# Nanobody variants against a possible uridine kinase

The starting design is a nanobody (VHH) that sits on a largely helical patch of its target, a possible uridine kinase, and reaches across to a nearby loop. All structures and outcomes here are computed predictions, and none has been tested experimentally.

Target sequence: MDLGLILKWTEEKRKEQSLLIIGIDGCGGAGKSTLANKIKSNFSTVTIVHMDDFYLPSAKIVNENPTNKSIGADFDWKRLLKEVLNPISNGLEGRYKRYDWEKDSLVGSHIVPAGGIVIIEGVYATRQELARMYDLKIWVNCPRETRIKRGIARDGEAARDMWENNWMVAEDMYVESHKPHEFADFIIDGTNNEITNK

Starting design: QVQLVESGGGLVQAGGSLRLSCAASGFSVDDYHMAWFRRAPGKEREFVAAIPVYKGMKFYTDSVKGRFTISRDHAKNTVSLQMNSLRPEDTAVYYCAAEEWTEDPDEGTYYWGQGTRVTVSA

A model of the two together, with the target as the first chain:
Amino acid sequence: MDLGLILKWTEEKRKEQSLLIIGIDGCGGAGKSTLANKIKSNFSTVTIVHMDDFYLPSAKIVNENPTNKSIGADFDWKRLLKEVLNPISNGLEGRYKRYDWEKDSLVGSHIVPAGGIVIIEGVYATRQELARMYDLKIWVNCPRETRIKRGIARDGEAARDMWENNWMVAEDMYVESHKPHEFADFIIDGTNNEITNK
Amino acid sequence: QVQLVESGGGLVQAGGSLRLSCAASGFSVDDYHMAWFRRAPGKEREFVAAIPVYKGMKFYTDSVKGRFTISRDHAKNTVSLQMNSLRPEDTAVYYCAAEEWTEDPDEGTYYWGQGTRVTVSA
């Protein structure tokens, strides 16, 4: 799947509507941020909202095996919907706090305009409950071995247990249950760290 | 040169608290994955807590969650481990570690401090 097709679609669709909401989904380490940034570099009014900013503070995390939790339980998708997606789809600006991973709390105040291109980037972004909010849904595909290697590079070897036995297990359940790749409008290969427009 | 120097170890009664500190030189603690490991007598070194470069996400081994807190101080170039509600099984030599960030984690290198001893008496 060619980045150029996504860019052409986006350019043509902008002629038809003042707000485009794009979901970029994929398992952790798949290359979602790279794609989001490449889209942003091709347009002048792009806001990126990261799913990682909607992680729950540790006090609200249910401390159970991921197989015993609801799909994407550690991400507050309801807050994303309430504070960002619903407002902007109704012509109102979104306003949300980001989860600060170091402070383990919600901080700041961030504005999402109800115009231009708004990209929601991260695992669970296009979960079934949110899917109809998007003008375009993109799934970034990547083999597990590459994803864990990238995850450990990002978070250090100390994070391996959390990746392999928690986050990736939860993501596998998500893919099996919601099948986000089957409902995506585009599937992009994230394997080589390069998503090119050729 | 890269150096890590731990301090703050000692003898404490069960239920007590200690704060370990790790002074880094030769690099910024914001640019490396920082971690604490521990080794009890006769056992292998085990992971305790980490604060990596990316967003300062904190990771803990299950046995210390809710009791230990890792943090870093950019101005002092230190990493700390606040250890509360200590138990006899927390008795170990505690090591500060720095993992160099690389695109290929199999090629990363750990730098280790010499360790500081923590003894928790019943």

Residues are numbered sequentially along each chain, without an antibody numbering scheme. The binder's CDR2 lies against target Trp101 and Glu102 in the loop and against the helical surface around Arg154 and Asp155. Framework Arg72 forms a salt bridge with target Glu102. His33 of CDR1 rests on target Asp155 and Gly156, while CDR3 follows the target from Lys149 to Glu157.

Each variant is made from the running best, initially the starting design, and compared with it.

## 1. P52S

Binder Pro52, in CDR2, rests against target Asp155 and is replaced by serine. In the prediction, the P52S variant performs far better than the starting design and becomes the running best.

Ser52 keeps the same contact. Binder His33 gains a hydrogen bond to the backbone of target Gly156, and binder Asp106 pairs with target Arg160, although binder Asp104 loses its salt bridge to target Lys149. A small residue free of proline's constraint may let the neighbouring loops settle more closely.

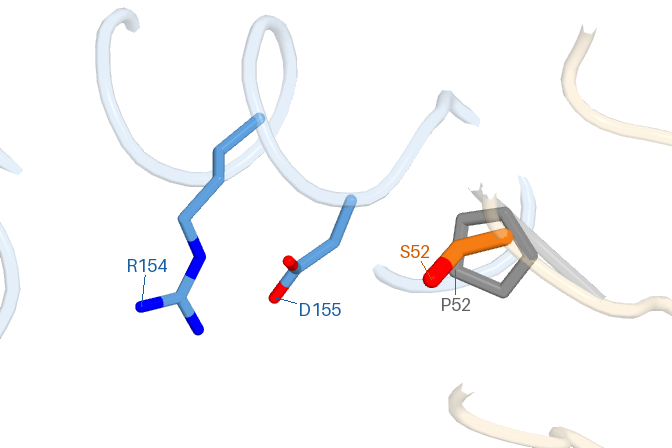
P52S beside target Arg154 and Asp155, with the old side chain in gray, the new one in orange and target residues in blue. In every panel, a dashed line is a polar contact in that particular model; the text counts only contacts that most of the models share.

## 2. K58E

Binder Lys58 lies against target Glu102 and hydrogen-bonds to its backbone. Glutamate reverses the charge at this CDR2 position. The expectation is that K58E greatly weakens binding, and it is dropped.

Glu58 only grazes target Glu102, which also loses its salt bridge with binder Arg72. Repulsion between the carboxylates probably loosens the hold on the target loop.

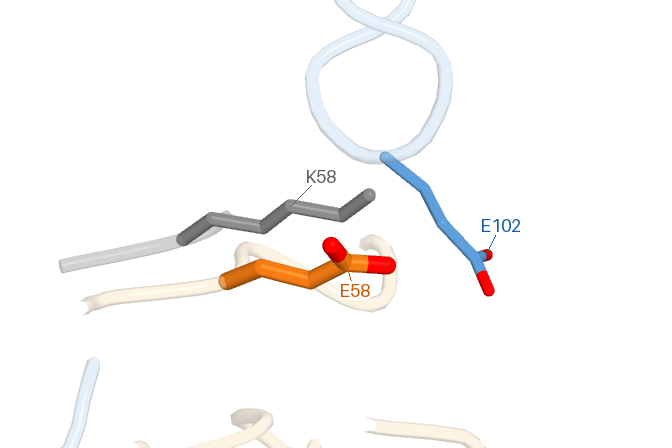
K58E next to target Glu102.

## 3. M57F

Met57 of CDR2, which contacts target Trp101, becomes phenylalanine. M57F is likely a setback, so methionine stays.

The ring reaches target Arg154, Asp155 and Trp167 as well as Trp101. This broader contact does not explain the result, though a rigid ring may fit less comfortably than a flexible chain.

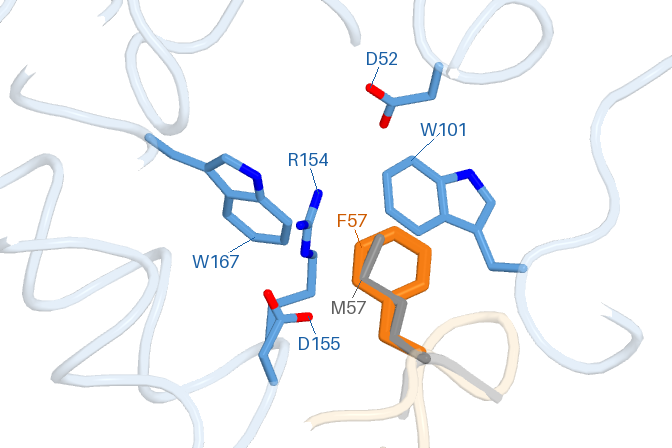
M57F among target Asp52, Trp101, Arg154, Asp155 and Trp167.

## 4. P105L

Leucine replaces CDR3 Pro105, which sits on target Lys149, Ile152 and Ala153. The P105L variant is predicted to perform on par with the running best and is not kept.

Leu105 makes no lasting contact. Binder Trp101 loses its hydrogen bond to target Ala153, and binder Asp106 its salt bridge to target Arg160. A new salt bridge from binder Lys55 to target Asp53 may compensate, or this part of CDR3 may contribute little.

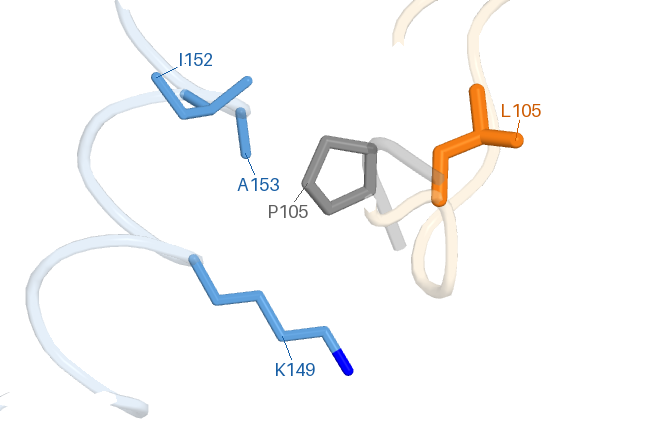
P105L with target Lys149, Ile152 and Ala153.

## 5. F59E

Phe59 of CDR2 covers target Asp155, Ala159, Met162 and Trp167, and is mutated to glutamate. The prediction is that F59E sharply weakens binding, so phenylalanine is retained.

The variant cannot be placed reliably on the target, leaving no new contacts to interpret. A carboxylate is probably a poor substitute for an aromatic ring on a mostly hydrophobic patch that also holds an aspartate.

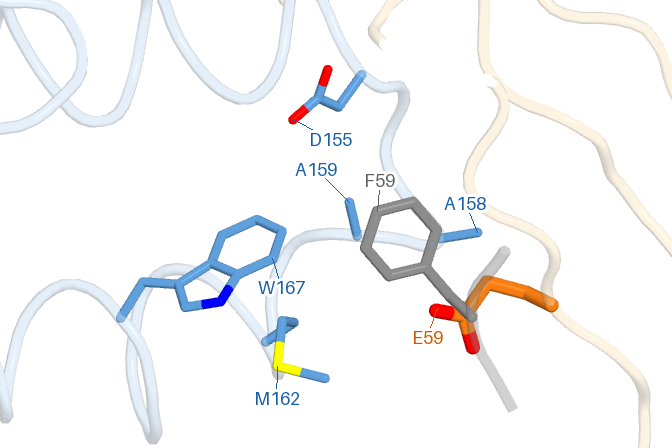
F59E with target Asp155, Ala158, Ala159, Met162 and Trp167.

## 6. Y54Q

Tyr54 of CDR2 leans on target Arg154 and is changed to glutamine. Y54Q is likely a wash, and tyrosine remains.

Gln54 only brushes target Arg154 and Asn197. Meanwhile binder Lys55 pairs with target Asp52, and binder Met57 meets target Asp155. The ring appears dispensable, perhaps because its neighbours adjust.

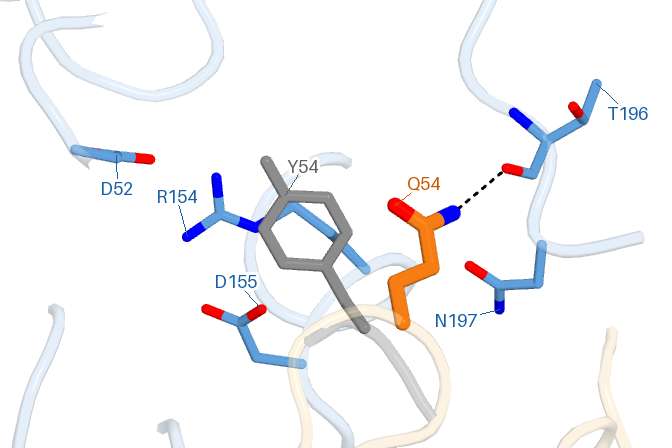
Y54Q near target Asp52, Arg154, Asp155 and Asn197.

## 7. S52R

Binder Ser52, in contact with target Asp155, becomes a long, positively charged arginine. As modelled, the S52R variant performs far worse than the running best, so serine stays.

Arg52 still touches target Asp155 and hydrogen-bonds to its backbone, but binder His33 and Glu99 lose their contacts with target Gly156. The bulky side chain probably props the surfaces apart, which fits the preference for serine here. A nearby acid does not guarantee room for a basic partner.

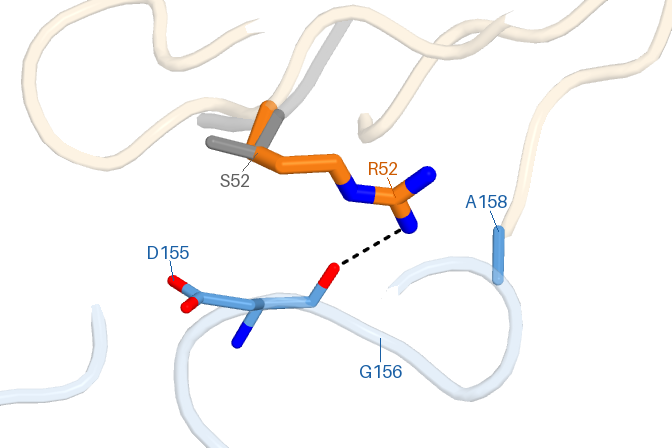
S52R beside target Asp155, Gly156 and Ala158.

## 8. M57I

Branched isoleucine takes the place of binder Met57, which touches target Trp101. M57I is expected to leave binding about unchanged and is not carried forward.

Ile57 rests on the same tryptophan. Either aliphatic side chain seems sufficient for this hydrophobic contact.

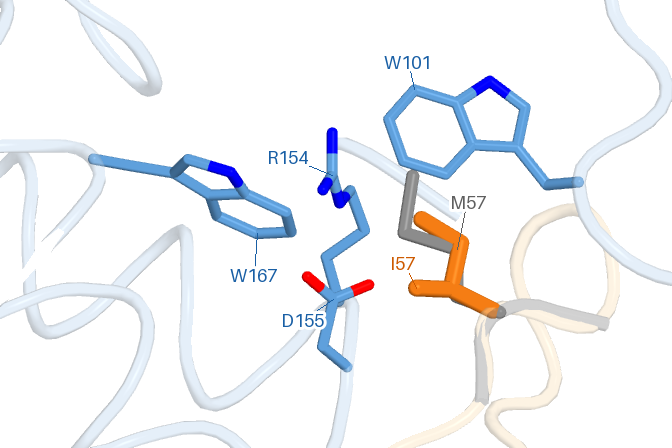
M57I among target Trp101, Arg154, Asp155 and Trp167.

## 9. G56W

Gly56 of CDR2 makes only glancing contact with target Trp101 and Glu102, and is mutated to tryptophan. G56W is likely neutral, so glycine remains.

Trp56 lies against target Glu102, and binder Met57 reaches target Trp167. However, Glu102 loses its contact with binder Ile51 and its backbone hydrogen bond with binder Lys55. The gains and losses plausibly cancel.

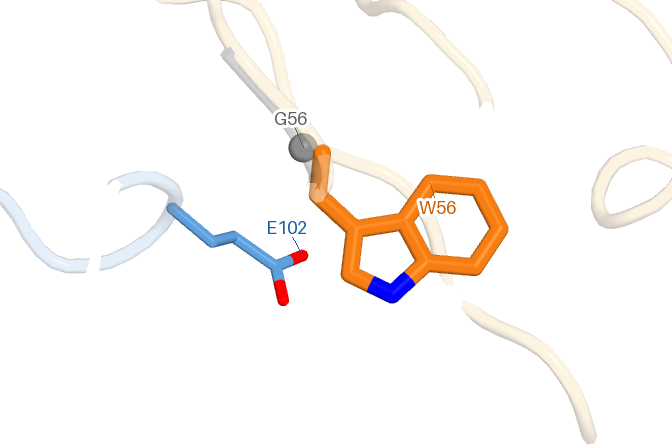
G56W next to target Glu102.

## 10. G108P

Gly108 in CDR3 has no persistent contact with the target and is replaced by proline. The G108P variant is predicted to perform better than the running best, and the mutation is carried forward with P52S.

Pro108 presses against target Glu157, and the backbone of binder Pro105 gains a hydrogen bond to target Arg160. Binder Trp101 gives up its bond to target Ala153. Proline may help both by adding contact surface and by stiffening the loop in a suitable shape.

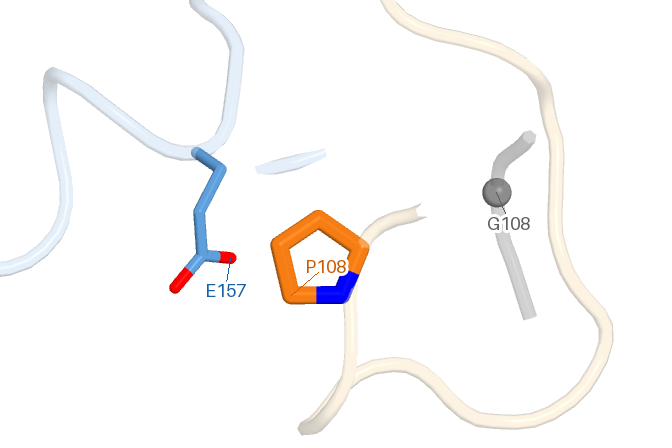
G108P beside target Glu157, with the old binder laid onto the new pose.

## 11. Y54P

Binder Tyr54, still against target Arg154, is changed to proline. Y54P is likely a step backward and is dropped.

Pro54 has no stable target contact, and binder Ser52 comes away from target Asp155, despite new contacts from binder His33 and Met57. Since glutamine is tolerated here, the likelier cause is proline's restriction of the CDR2 backbone rather than loss of the aromatic ring.

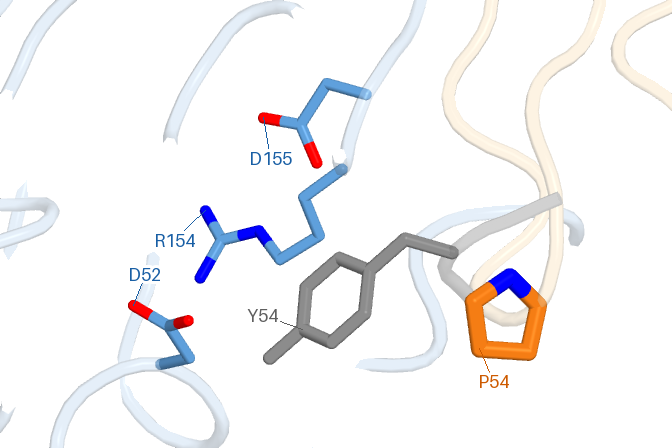
Y54P with target Asp52, Arg154 and Asp155.

## 12. Y54H

Histidine puts a smaller ring where binder Tyr54 meets target Arg154. In the prediction, the Y54H variant performs about as well as the running best, which keeps tyrosine.

His54 preserves the contact, while binder Lys55 switches its salt bridge from target Asp53 to Asp52. Either flat ring can presumably lie along the arginine.

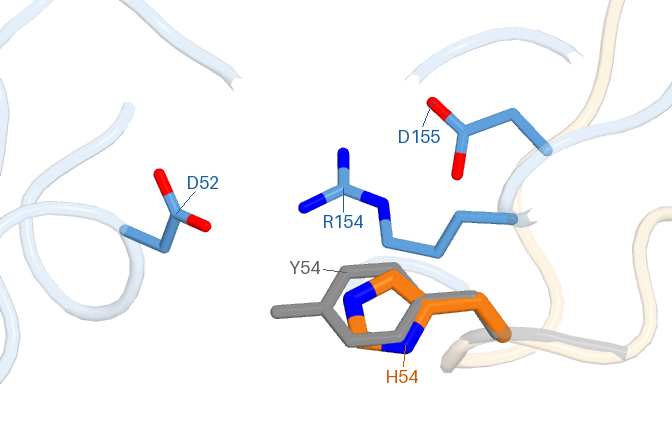
Y54H with target Asp52, Arg154 and Asp155.

## 13. M57R

Arginine brings a positive charge to the place where binder Met57 touches target Trp101. The expectation is that M57R leaves binding much the same, and it is not kept.

Arg57 holds the tryptophan contact and forms salt bridges with target Asp52 and Asp155, but it also lies close to target Arg154. That repulsion, together with a lost hydrogen bond between binder Pro105 and target Arg160, may offset the gain.

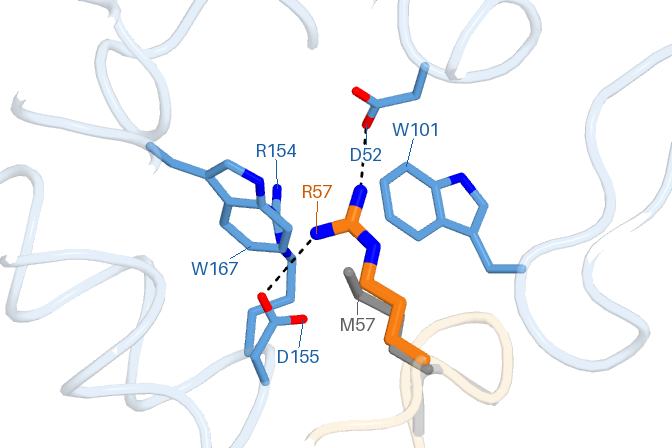
M57R among target Asp52, Trp101, Arg154, Asp155 and Trp167.

## 14. H33N

His33 of CDR1 hydrogen-bonds to the target backbone at Ala153 and Gly156 and rests on Asp155 and Gly156. Its mutation to asparagine is likely a wash, so histidine stays.

Asn33 scarcely reaches target Asp155 and Gly156, while binder Tyr54 gains a hydrogen bond to target Arg154. The contacts do not readily explain why the losses cost so little.

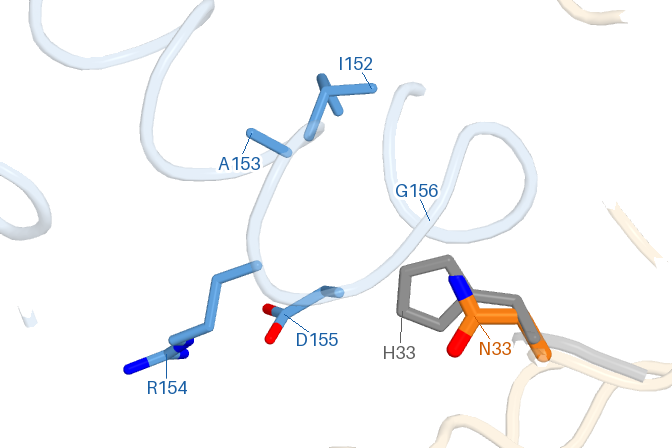
H33N along the target stretch from Ile152 to Gly156.

## 15. M57F

Phenylalanine again replaces binder Met57 at target Trp101, now with G108P present. The M57F variant is predicted to perform worse than the running best and is dropped.

Phe57 contacts target Trp101 and Trp167, so lost packing is not an evident cause. With isoleucine and arginine both tolerated, the repeated result suggests that the ring's shape suits this site poorly.

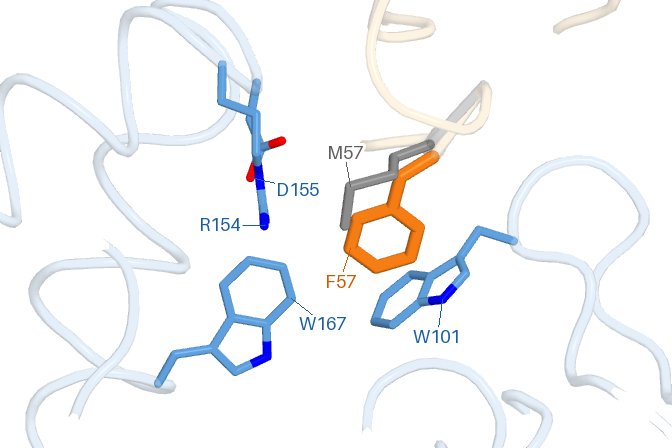
M57F among target Trp101, Arg154, Asp155 and Trp167.

## 16. V53S

Val53 of CDR2 makes no consistent contact with the target and becomes serine. The prediction is that V53S strengthens binding, and this variant becomes the running best.

Ser53 only skims target Arg154, but its neighbour Ser52 gains a hydrogen bond to the backbone of target Asp155. Binder Lys55 loses its salt bridge to target Asp53. The benefit is probably indirect, with a small, unbranched residue letting CDR2 sit better.

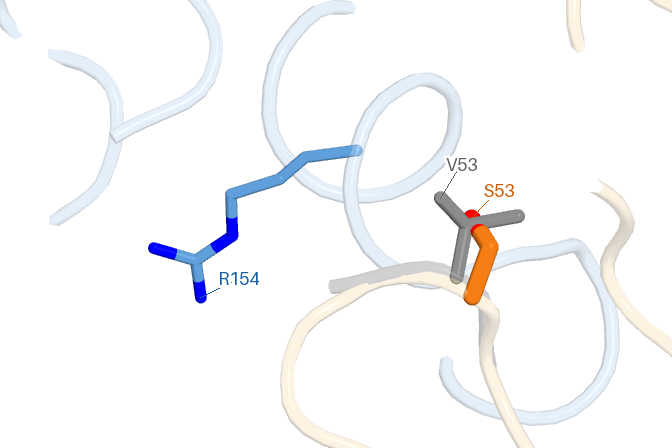
V53S next to target Arg154.

## The resulting design

The best design overall carries P52S, V53S and G108P. It is predicted to perform far better than the starting design, and its interface is modelled with confidence.

Final design: QVQLVESGGGLVQAGGSLRLSCAASGFSVDDYHMAWFRRAPGKEREFVAAISSYKGMKFYTDSVKGRFTISRDHAKNTVSLQMNSLRPEDTAVYYCAAEEWTEDPDEPTYYWGQGTRVTVSA

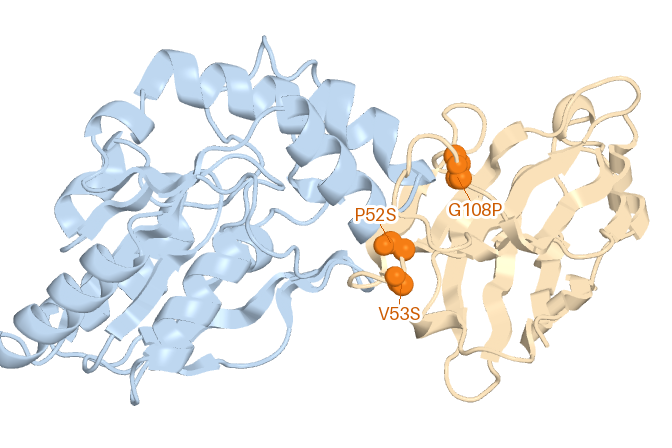
The whole final complex, with the target in pale blue, the binder in pale orange and side chains that differ from the start as orange spheres.

## What this target wants from a binder

The predictions favor an interface carried largely by CDR2. Binder Lys58 and framework Arg72 supply positive charge around target Glu102, supported by Ile51 and the backbone of Lys55. Binder Phe59 offers a hydrophobic ring to target Ala158 and Ala159, with Phe47 alongside.

Near target Arg154 to Gly156, they favor small residues, with serine at binder positions 52 and 53. In CDR3, proline is preferred to glycine at 108, where it joins Glu99 against target Glu157. Other binder positions are more permissive: 57 accepts methionine, isoleucine or arginine, 54 accepts tyrosine, histidine or glutamine, 33 tolerates asparagine and 105 tolerates leucine.

The predictions disfavor glutamate at binder positions 58 and 59, arginine at 52, phenylalanine at 57, and proline at 52 or 54. They appear to reward loops that fit closely along the target backbone more than larger side chains that add contacts.